Shaping a minibinder against a Streptomyces PLAT domain protein

Our target is a PLAT domain-containing protein from Streptomyces, or possibly one domain of it.

Target sequence: MRLRSKSMLFVAASVAFLSATTITSASAATGVVLSAETTGAFGDAYVTFASRTYASKIEFRSVDTLADGHHARLRLITKRSNGVQATWPWRINYGGKGAQPEWTTSLTDKEGIAEVRLQVCRGEGDALINCVYSDWRSNGLA

The site is mostly a face of β-strands. It offers aromatic and aliphatic surface at target V33, F42 and Y46, among charged residues such as E37, D44, K57, E59, R61 and E102. Our 91-residue binder meets it mainly through strands 6 to 8 and two loops.

Starting sequence: ETVELKSDGLRVKVTKKNGRLRIEITVRGKTYRFKAIKQNSTSSVLRVENEDDSSDSSSEDGIYVRAFRLDDGRYAVVIYYRGRHFEIEIA

Backbone model:
Amino acid sequence: MRLRSKSMLFVAASVAFLSATTITSASAATGVVLSAETTGAFGDAYVTFASRTYASKIEFRSVDTLADGHHARLRLITKRSNGVQATWPWRINYGGKGAQPEWTTSLTDKEGIAEVRLQVCRGEGDALINCVYSDWRSNGLA
Amino acid sequence: ETVELKSDGLRVKVTKKNGRLRIEITVRGKTYRFKAIKQNSTSSVLRVENEDDSSDSSSEDGIYVRAFRLDDGRYAVVIYYRGRHFEIEIA
Repeated sequence: MRLRSKSMLFVAASVAFLSATTITSASAATGVVLSAETTGAFGDAYVTFASRTYASKIEFRSVDTLADGHHARLRLITKRSNGVQATWPWRINYGGKGAQPEWTTSLTDKEGIAEVRLQVCRGEGDALINCVYSDWRSNGLA
Repeated sequence: ETVELKSDGLRVKVTKKNGRLRIEITVRGKTYRFKAIKQNSTSSVLRVENEDDSSDSSSEDGIYVRAFRLDDGRYAVVIYYRGRHFEIEIA
């Protein structure tokens, strides 16, 4: 069991005495940050939603963190309003330790995109050696 | 605006001032300093540069940083170090 594969989202509550004057943009906060790590692989993504059914921009990065001849890979997992999950194509990092390829794409699910998360794995060929999921993040337009 | 966190000998400080985002990571007595720069109007991903511009020494020490400008004007920073990672949001 890995104890270090946790997504630790620190919601920055402004310290009351150090609070910046912020103009809160209440209009459609439409993007979510995803990240996760497991031995040998780290990944992050920013997902911008445009509607209940459409993520107009998904900005992935994979990081290979171990020099062992294996690869890192990641993919998006989505959940529909009825709880059914969908898996989307892998993005695979063959660049070796320290390589940080990025991909930008979009996706549509006519049945809706209620939540998203990232799956990050270490792999070899088609085999998955160890994997982790990020926390789920909600589509604010769902 | 400043967000700090400490965990097991790792200190991370993220500062937003005058629309500029700076990231400091201190580990084992060494401090890495980064600035985050807009790439273009269509990308949410910021380019993260070492402030010293001398080498990519942070990645050689296993430190990986990515920063985003969120569509509501906040910023997010993702940091990885030796099997730990952190997501930090700053208004």

Every structure here, and every gain, loss or tie, is a computational estimate rather than a measurement. Substitutions are always in the binder, and each variant is built on and compared with the working design, the best one so far.

1. We begin with V45→I and D72→S, and predicted affinity falls sharply. Binder residue 45, in a loop, still lies against target E59 and adds a backbone hydrogen bond to it, while residue 72 loses a faint contact. But the binder shifts, and its Y64, R66 and V78 each give up a contact. One extra methyl group may be enough to disturb the seating, though the pair is not separated.

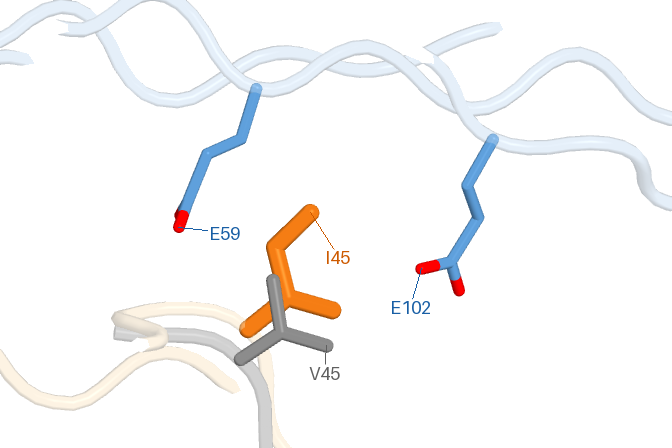
V45→I beside target E59 and E102, with the old side chain gray, the new one orange and target residues blue. Dashes in these pictures mark polar contacts in a single prediction; some don't hold up in repeat predictions, and the text doesn't count them.

2. With L70→F and D71→E, the variant is superior by the score. On strand 6, leucine reached only target Y46; phenylalanine also covers target G31 and V33, plausibly because a flat ring spans more of this nonpolar patch. In the next loop, glutamate keeps a hydrogen bond to target T30 but drops the aspartate's other contacts. Neither can take sole credit, and both enter the working design.

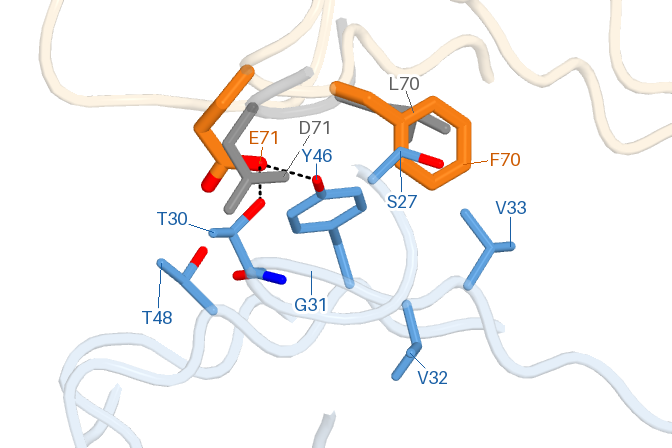
L70→F and D71→E near target T30, G31, V33 and Y46.

3. Next come D61→L and V65→P, and predicted affinity falls. Binder position 61, in the helix, has no lasting target contact either way. On strand 6, proline retains valine's backbone hydrogen bond to target R61. Elsewhere, binder F68 loses target D44 and binder E71 loses target T30, but the contacts do not tell us which substitution is responsible.

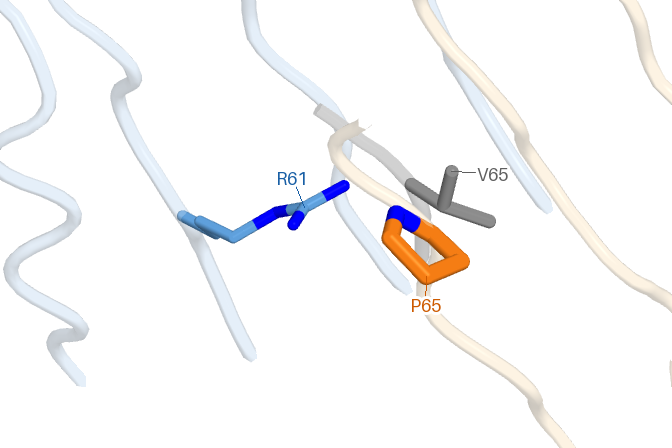
V65→P beside target R61.

4. The pair R66→K and I88→Y is far inferior by the score. Arginine, on strand 6, forms salt bridges to both target D44 and E102, despite the like charge of target R61 nearby. Lysine keeps only the bridge to E102, which suggests that the broad guanidinium group is better at spanning two acids. Residue 88 also loses contact with target L3, and the binder moves.

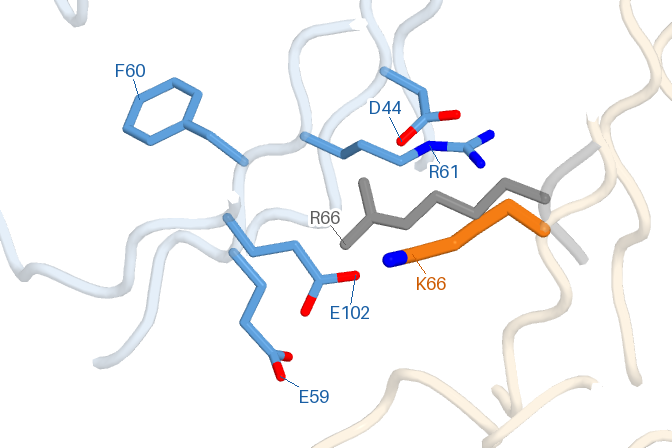
R66→K among target D44, R61 and E102.

5. Combining S59→E, V65→P and V78→T brings a steep fall in predicted affinity. The new glutamate hydrogen-bonds to target Q100, and proline again holds the backbone bond. On strand 7, valine rested against target F42 and D44; threonine bonds to D44 but leaves F42, and the binder shifts. New hydrogen bonds may be poor payment for lost nonpolar contact.

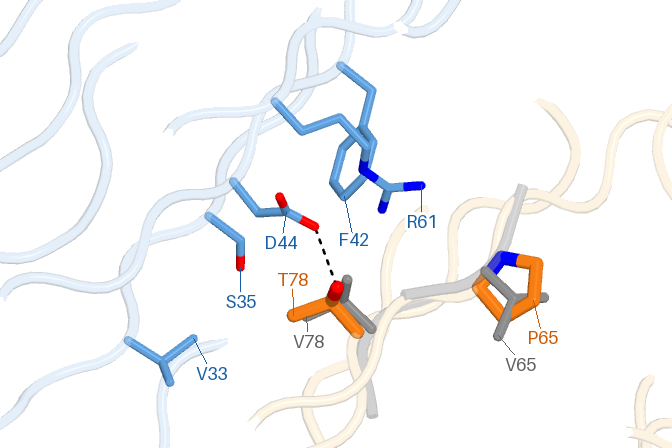
V78→T and V65→P near target F42, D44 and R61.

6. Now we take R74→E, Y80→M and E87→I, and predicted affinity drops heavily. On strand 8, isoleucine trades a hydrogen bond to target S35 for contact with target V33. Methionine at 80 keeps target E37 and F42 but misses T65, and residue 74 loses a marginal contact. The binder resettles, breaking the backbone bond from its V65 to target R61, so the damage seems to spread beyond the substituted positions.

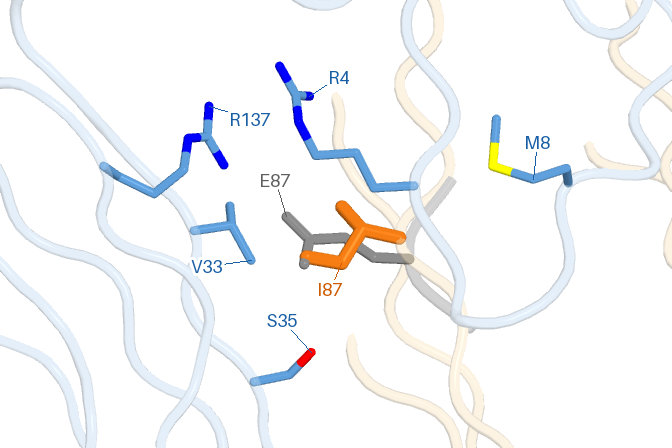
E87→I near target V33, S35 and R137.

7. The variant with V3→L, V45→H and R69→Y ranks far below the working design. No reliable binding arrangement is predicted, so we have no new contacts to read. Previously, binder V3 met target M1, binder V45 met target E59, and binder R69 just grazed target Y46. A bulky ring at 45 is one suspect among three.

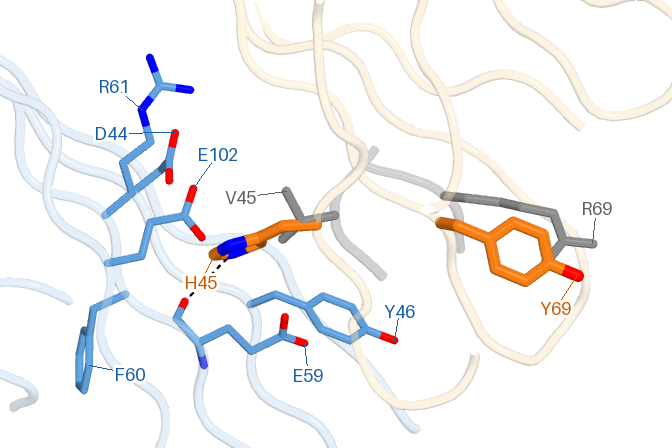
V45→H and R69→Y near target Y46 and E59.

8. With F70→E and F86→Y, predicted affinity is essentially unchanged. Glutamate keeps contact with target Y46 but gives up G31 and V33, and residue 86 leaves target S5. As the binder shifts, its R66 gains a hydrogen bond to the backbone of target F60 and its H85 settles against target S35, perhaps compensating. So the ring at 70 appears dispensable in this setting. The working design keeps F70 and F86.

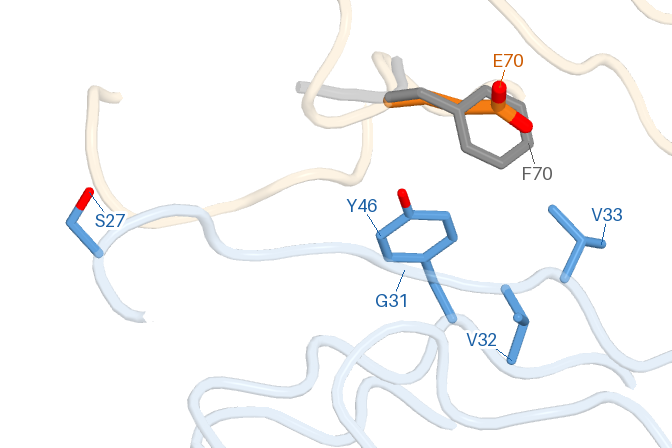
F70→E near target G31, V33 and Y46.

9. Y64→V, R69→M and E89→L together are inferior by the score. Tyrosine, on strand 6, stretches across target V63, G98 and Q100, whereas valine reaches only V63. Positions 69 and 89 had little contact to lose. The binder moves and sheds its backbone bonds to target E59 and R61, consistent with the long aromatic side chain helping to hold it in place.

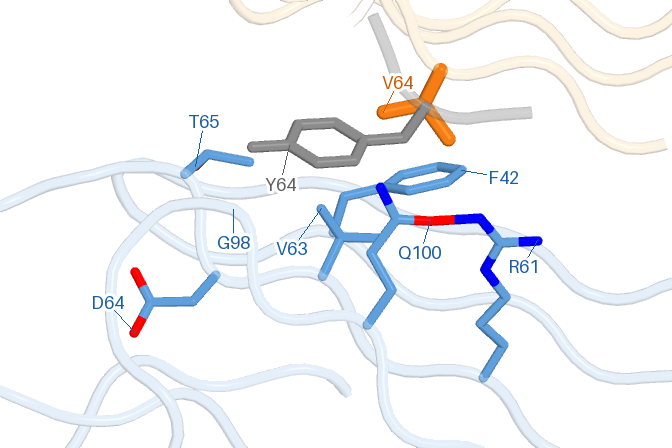
Y64→V near target V63, G98 and Q100.

10. Predicted affinity falls with S43→I, R74→N and E89→F. Binder S43, in a loop, hydrogen-bonds to target E59, which an isoleucine side chain cannot do. Neighbouring binder S44 also loses its backbone bond to that residue as the binder shifts. Since positions 74 and 89 forfeit only glancing contacts, the missing hydroxyl is a reasonable, unproven explanation.

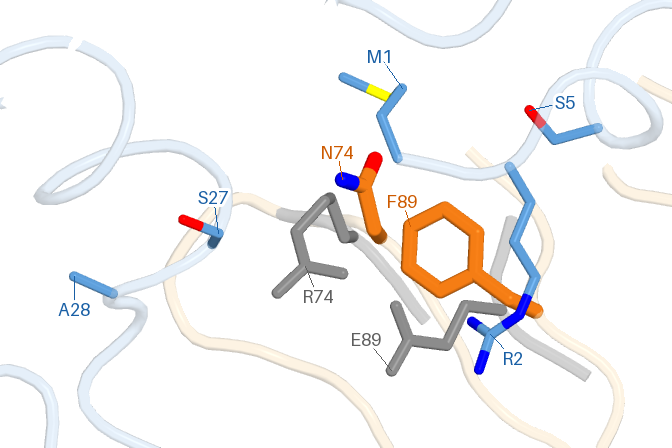
E89→F and R74→N with target M1, R2, S27 and A28.

11. Here we have V45→I, Y64→F and F70→L, and the result is much inferior by the score. These positions had contacted target E59, the patch around V63 and the patch around Y46, respectively. Each substitution looks conservative, yet the model cannot place the binder with confidence. Isoleucine at 45 recurs from the first variant, but we cannot single it out.

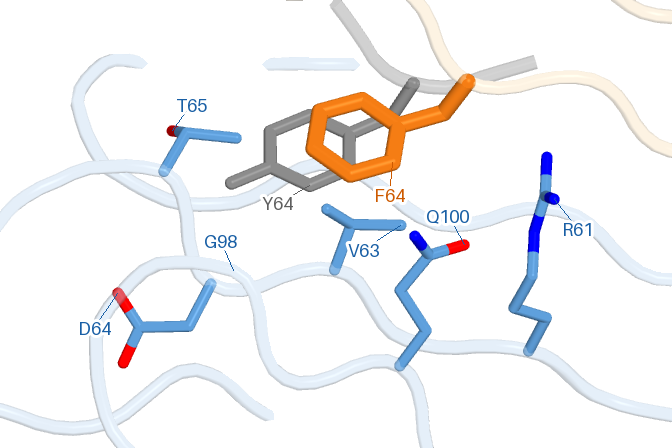
Y64→F near target V63, G98 and Q100.

12. For V45→H with V78→D, predicted affinity plunges. Again there is no trustworthy complex to inspect. Histidine adds bulk where valine met target E59, and aspartate puts a negative charge where valine met target F42 and D44. Crowding or repulsion between acids could each account for it.

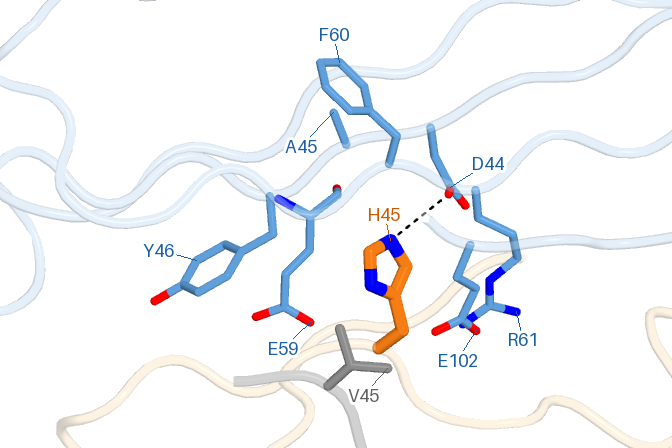
V45→H near target E59, R61 and E102.

13. L5→Q, E71→Q and H85→Y produce a large fall in predicted affinity. Position 5 has no persistent target contact, and glutamine at 71 preserves the bond to target T30. The clearest difference is on strand 8, where histidine hydrogen-bonded to target S35 and E37. Tyrosine lies against both but bonds to neither, and the binder shifts. The smaller ring probably places its polar atoms better.

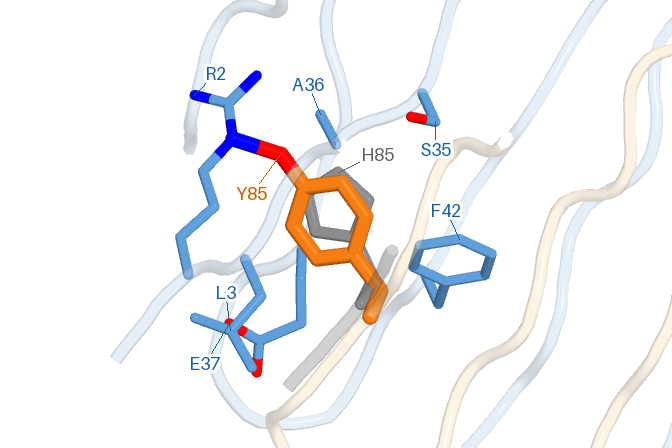
H85→Y near target S35, A36, E37 and F42.

14. The variant carrying F70→W and Y80→S is markedly inferior by the score. Tryptophan keeps target V33 and Y46 and bonds to the backbone of G31. Serine at 80 bonds to target E37 and still meets F42, but no longer reaches T65. The binder moves, and its S44, E71 and H85 each lose a hydrogen bond. Either the larger ring or the shortened side chain could be unseating it.

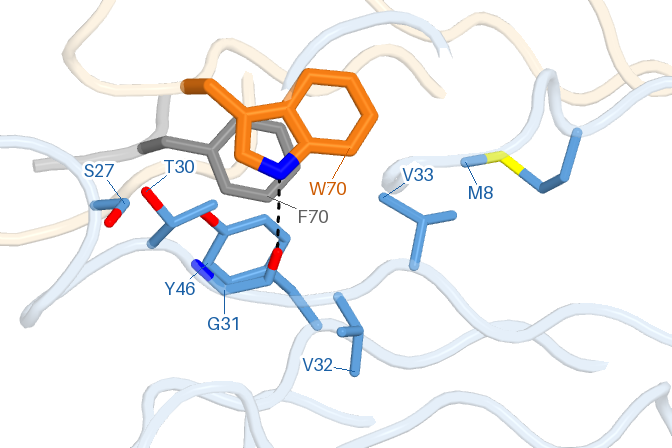
F70→W near target G31, V33 and Y46.

15. With R66→N, F68→M and E89→M, predicted affinity falls a long way. Asparagine hydrogen-bonds to target D44, but both salt bridges are gone. Phenylalanine at 68 covered target V33, D44 and Y46; methionine keeps only Y46. Residue 89 stays peripheral. The repositioned binder has thus given up both charge pairing and aromatic coverage on strand 6, a likely source of the loss.

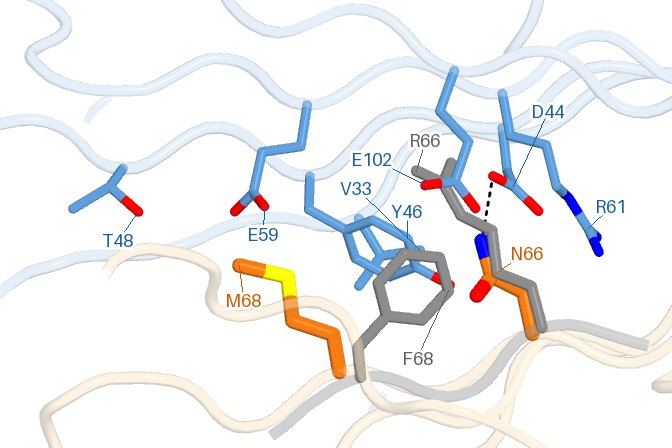
R66→N and F68→M near target V33, D44, Y46 and E102.

16. V3→I, E71→P and D72→Q leave the variant inferior by the score. Proline cannot make glutamate's side-chain bond to target T30 and only skims that loop. Residue 3 leaves target M1, and residue 72 remains marginal. The binder also shifts and loses its backbone bonds to target E59 and R61, which may matter more than the local change.

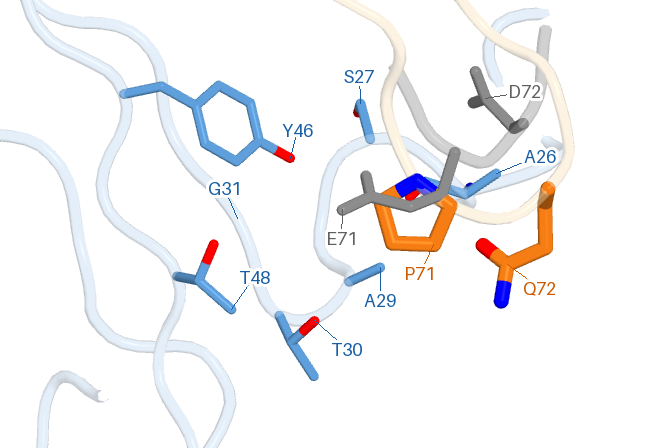
E71→P and D72→Q near target A26, S27, A29 and T30.

17. We turn to S44→N, N50→P and D56→S, and predicted affinity rises. Asparagine keeps serine's contact with target Y46 and backbone bond to target E59, and adds hydrogen bonds to target T48 and K57. Its amide reaches farther and can both donate and accept, which seems to suit this polar patch. Positions 50 and 56 lack stable target contacts but could act through the fold. All three join the working design.

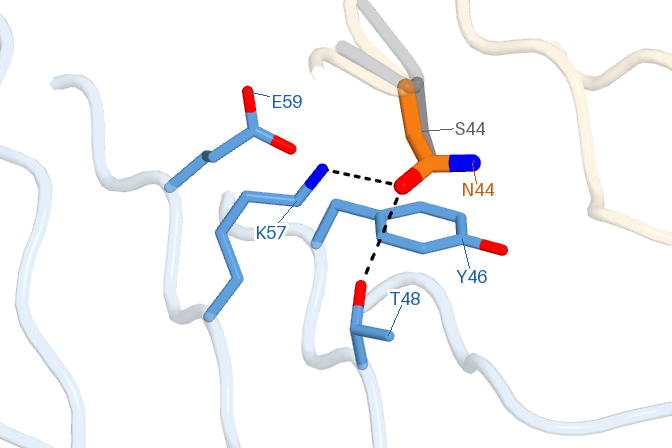
S44→N among target Y46, T48, K57 and E59.

18. S43→N, V45→L and E71→Q send predicted affinity down sharply. Residue 43 loses its bond to target E59. Binder E71, by now bonded to target T30, G31 and Y46, becomes a glutamine that holds none of those bonds. Leucine at 45 touches more than valine did, adding target A45, F60 and R61, but the binder shifts and its N44 loses target T48 and K57. Extra contact here apparently comes at the neighbours' expense.

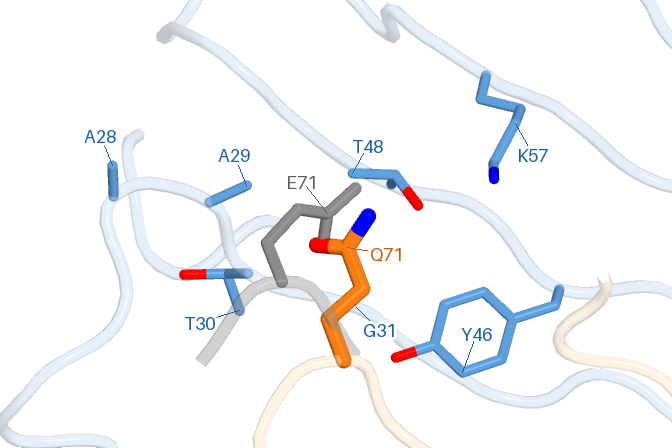
E71→Q near target T30, G31, Y46 and T48.

19. With D53→K and V65→P, the score shows no appreciable difference. Position 53, in the helix, is not engaged with the target, and proline preserves the backbone bond to target R61, presumably through its carbonyl, since it has no amide hydrogen. Proline can therefore be tolerated here, hinting that its earlier companions contributed to those losses. Neither substitution is kept.

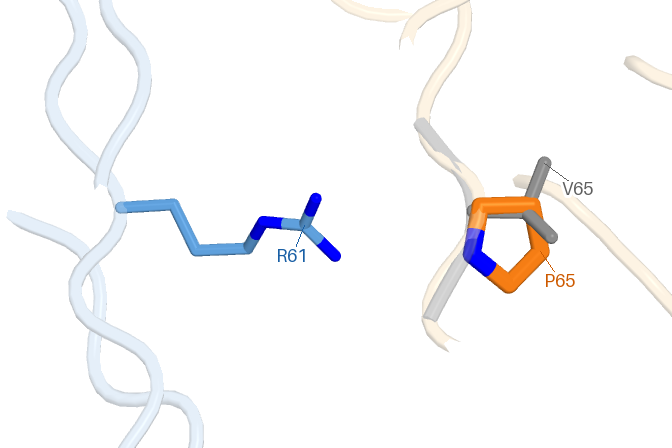
V65→P next to target R61.

The best design overall is variant 17, carrying S44→N, N50→P, D56→S, L70→F and D71→E. It is superior to the start by the score, and its interface is predicted with confidence.

Final sequence: ETVELKSDGLRVKVTKKNGRLRIEITVRGKTYRFKAIKQNSTSNVLRVEPEDDSSSSSSEDGIYVRAFRFEDGRYAVVIYYRGRHFEIEIA

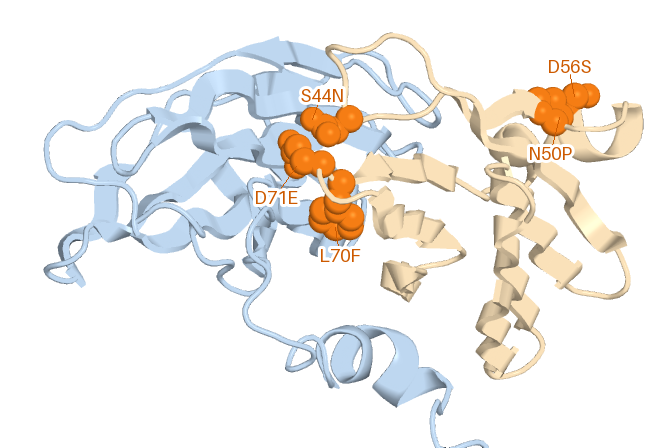
The final complex, with the target pale blue, the binder pale orange and side chains that differ from the start as orange spheres.

So what does this target want? With the caution that substitutions always came in groups, the predictions favor a binder strand with a long aromatic at 64 against target V63, G98 and Q100, a backbone bond from 65 to target R61, arginine at 66 bridging target D44 and E102, and phenylalanine at 68 over target V33 and Y46. Phenylalanine at 70 extends that cover, although a variant with glutamate there holds level.

Around that strand, they favor small polar side chains in the binder loop: serine at 43 for target E59, and asparagine at 44 for target T48 and K57. Binder E71 supplies hydrogen bonds around target T30. Binder V78 and Y80 cover target F42, while binder H85 and E87 bond to target S35, and to E37 and R137 respectively.

The predictions argue against anything bulkier than valine at binder 45, polar replacements at 78, shortening 64 or 80, and giving up the arginine at 66. Above all, they disfavor a new local contact that displaces the binder and costs the bonds it already has.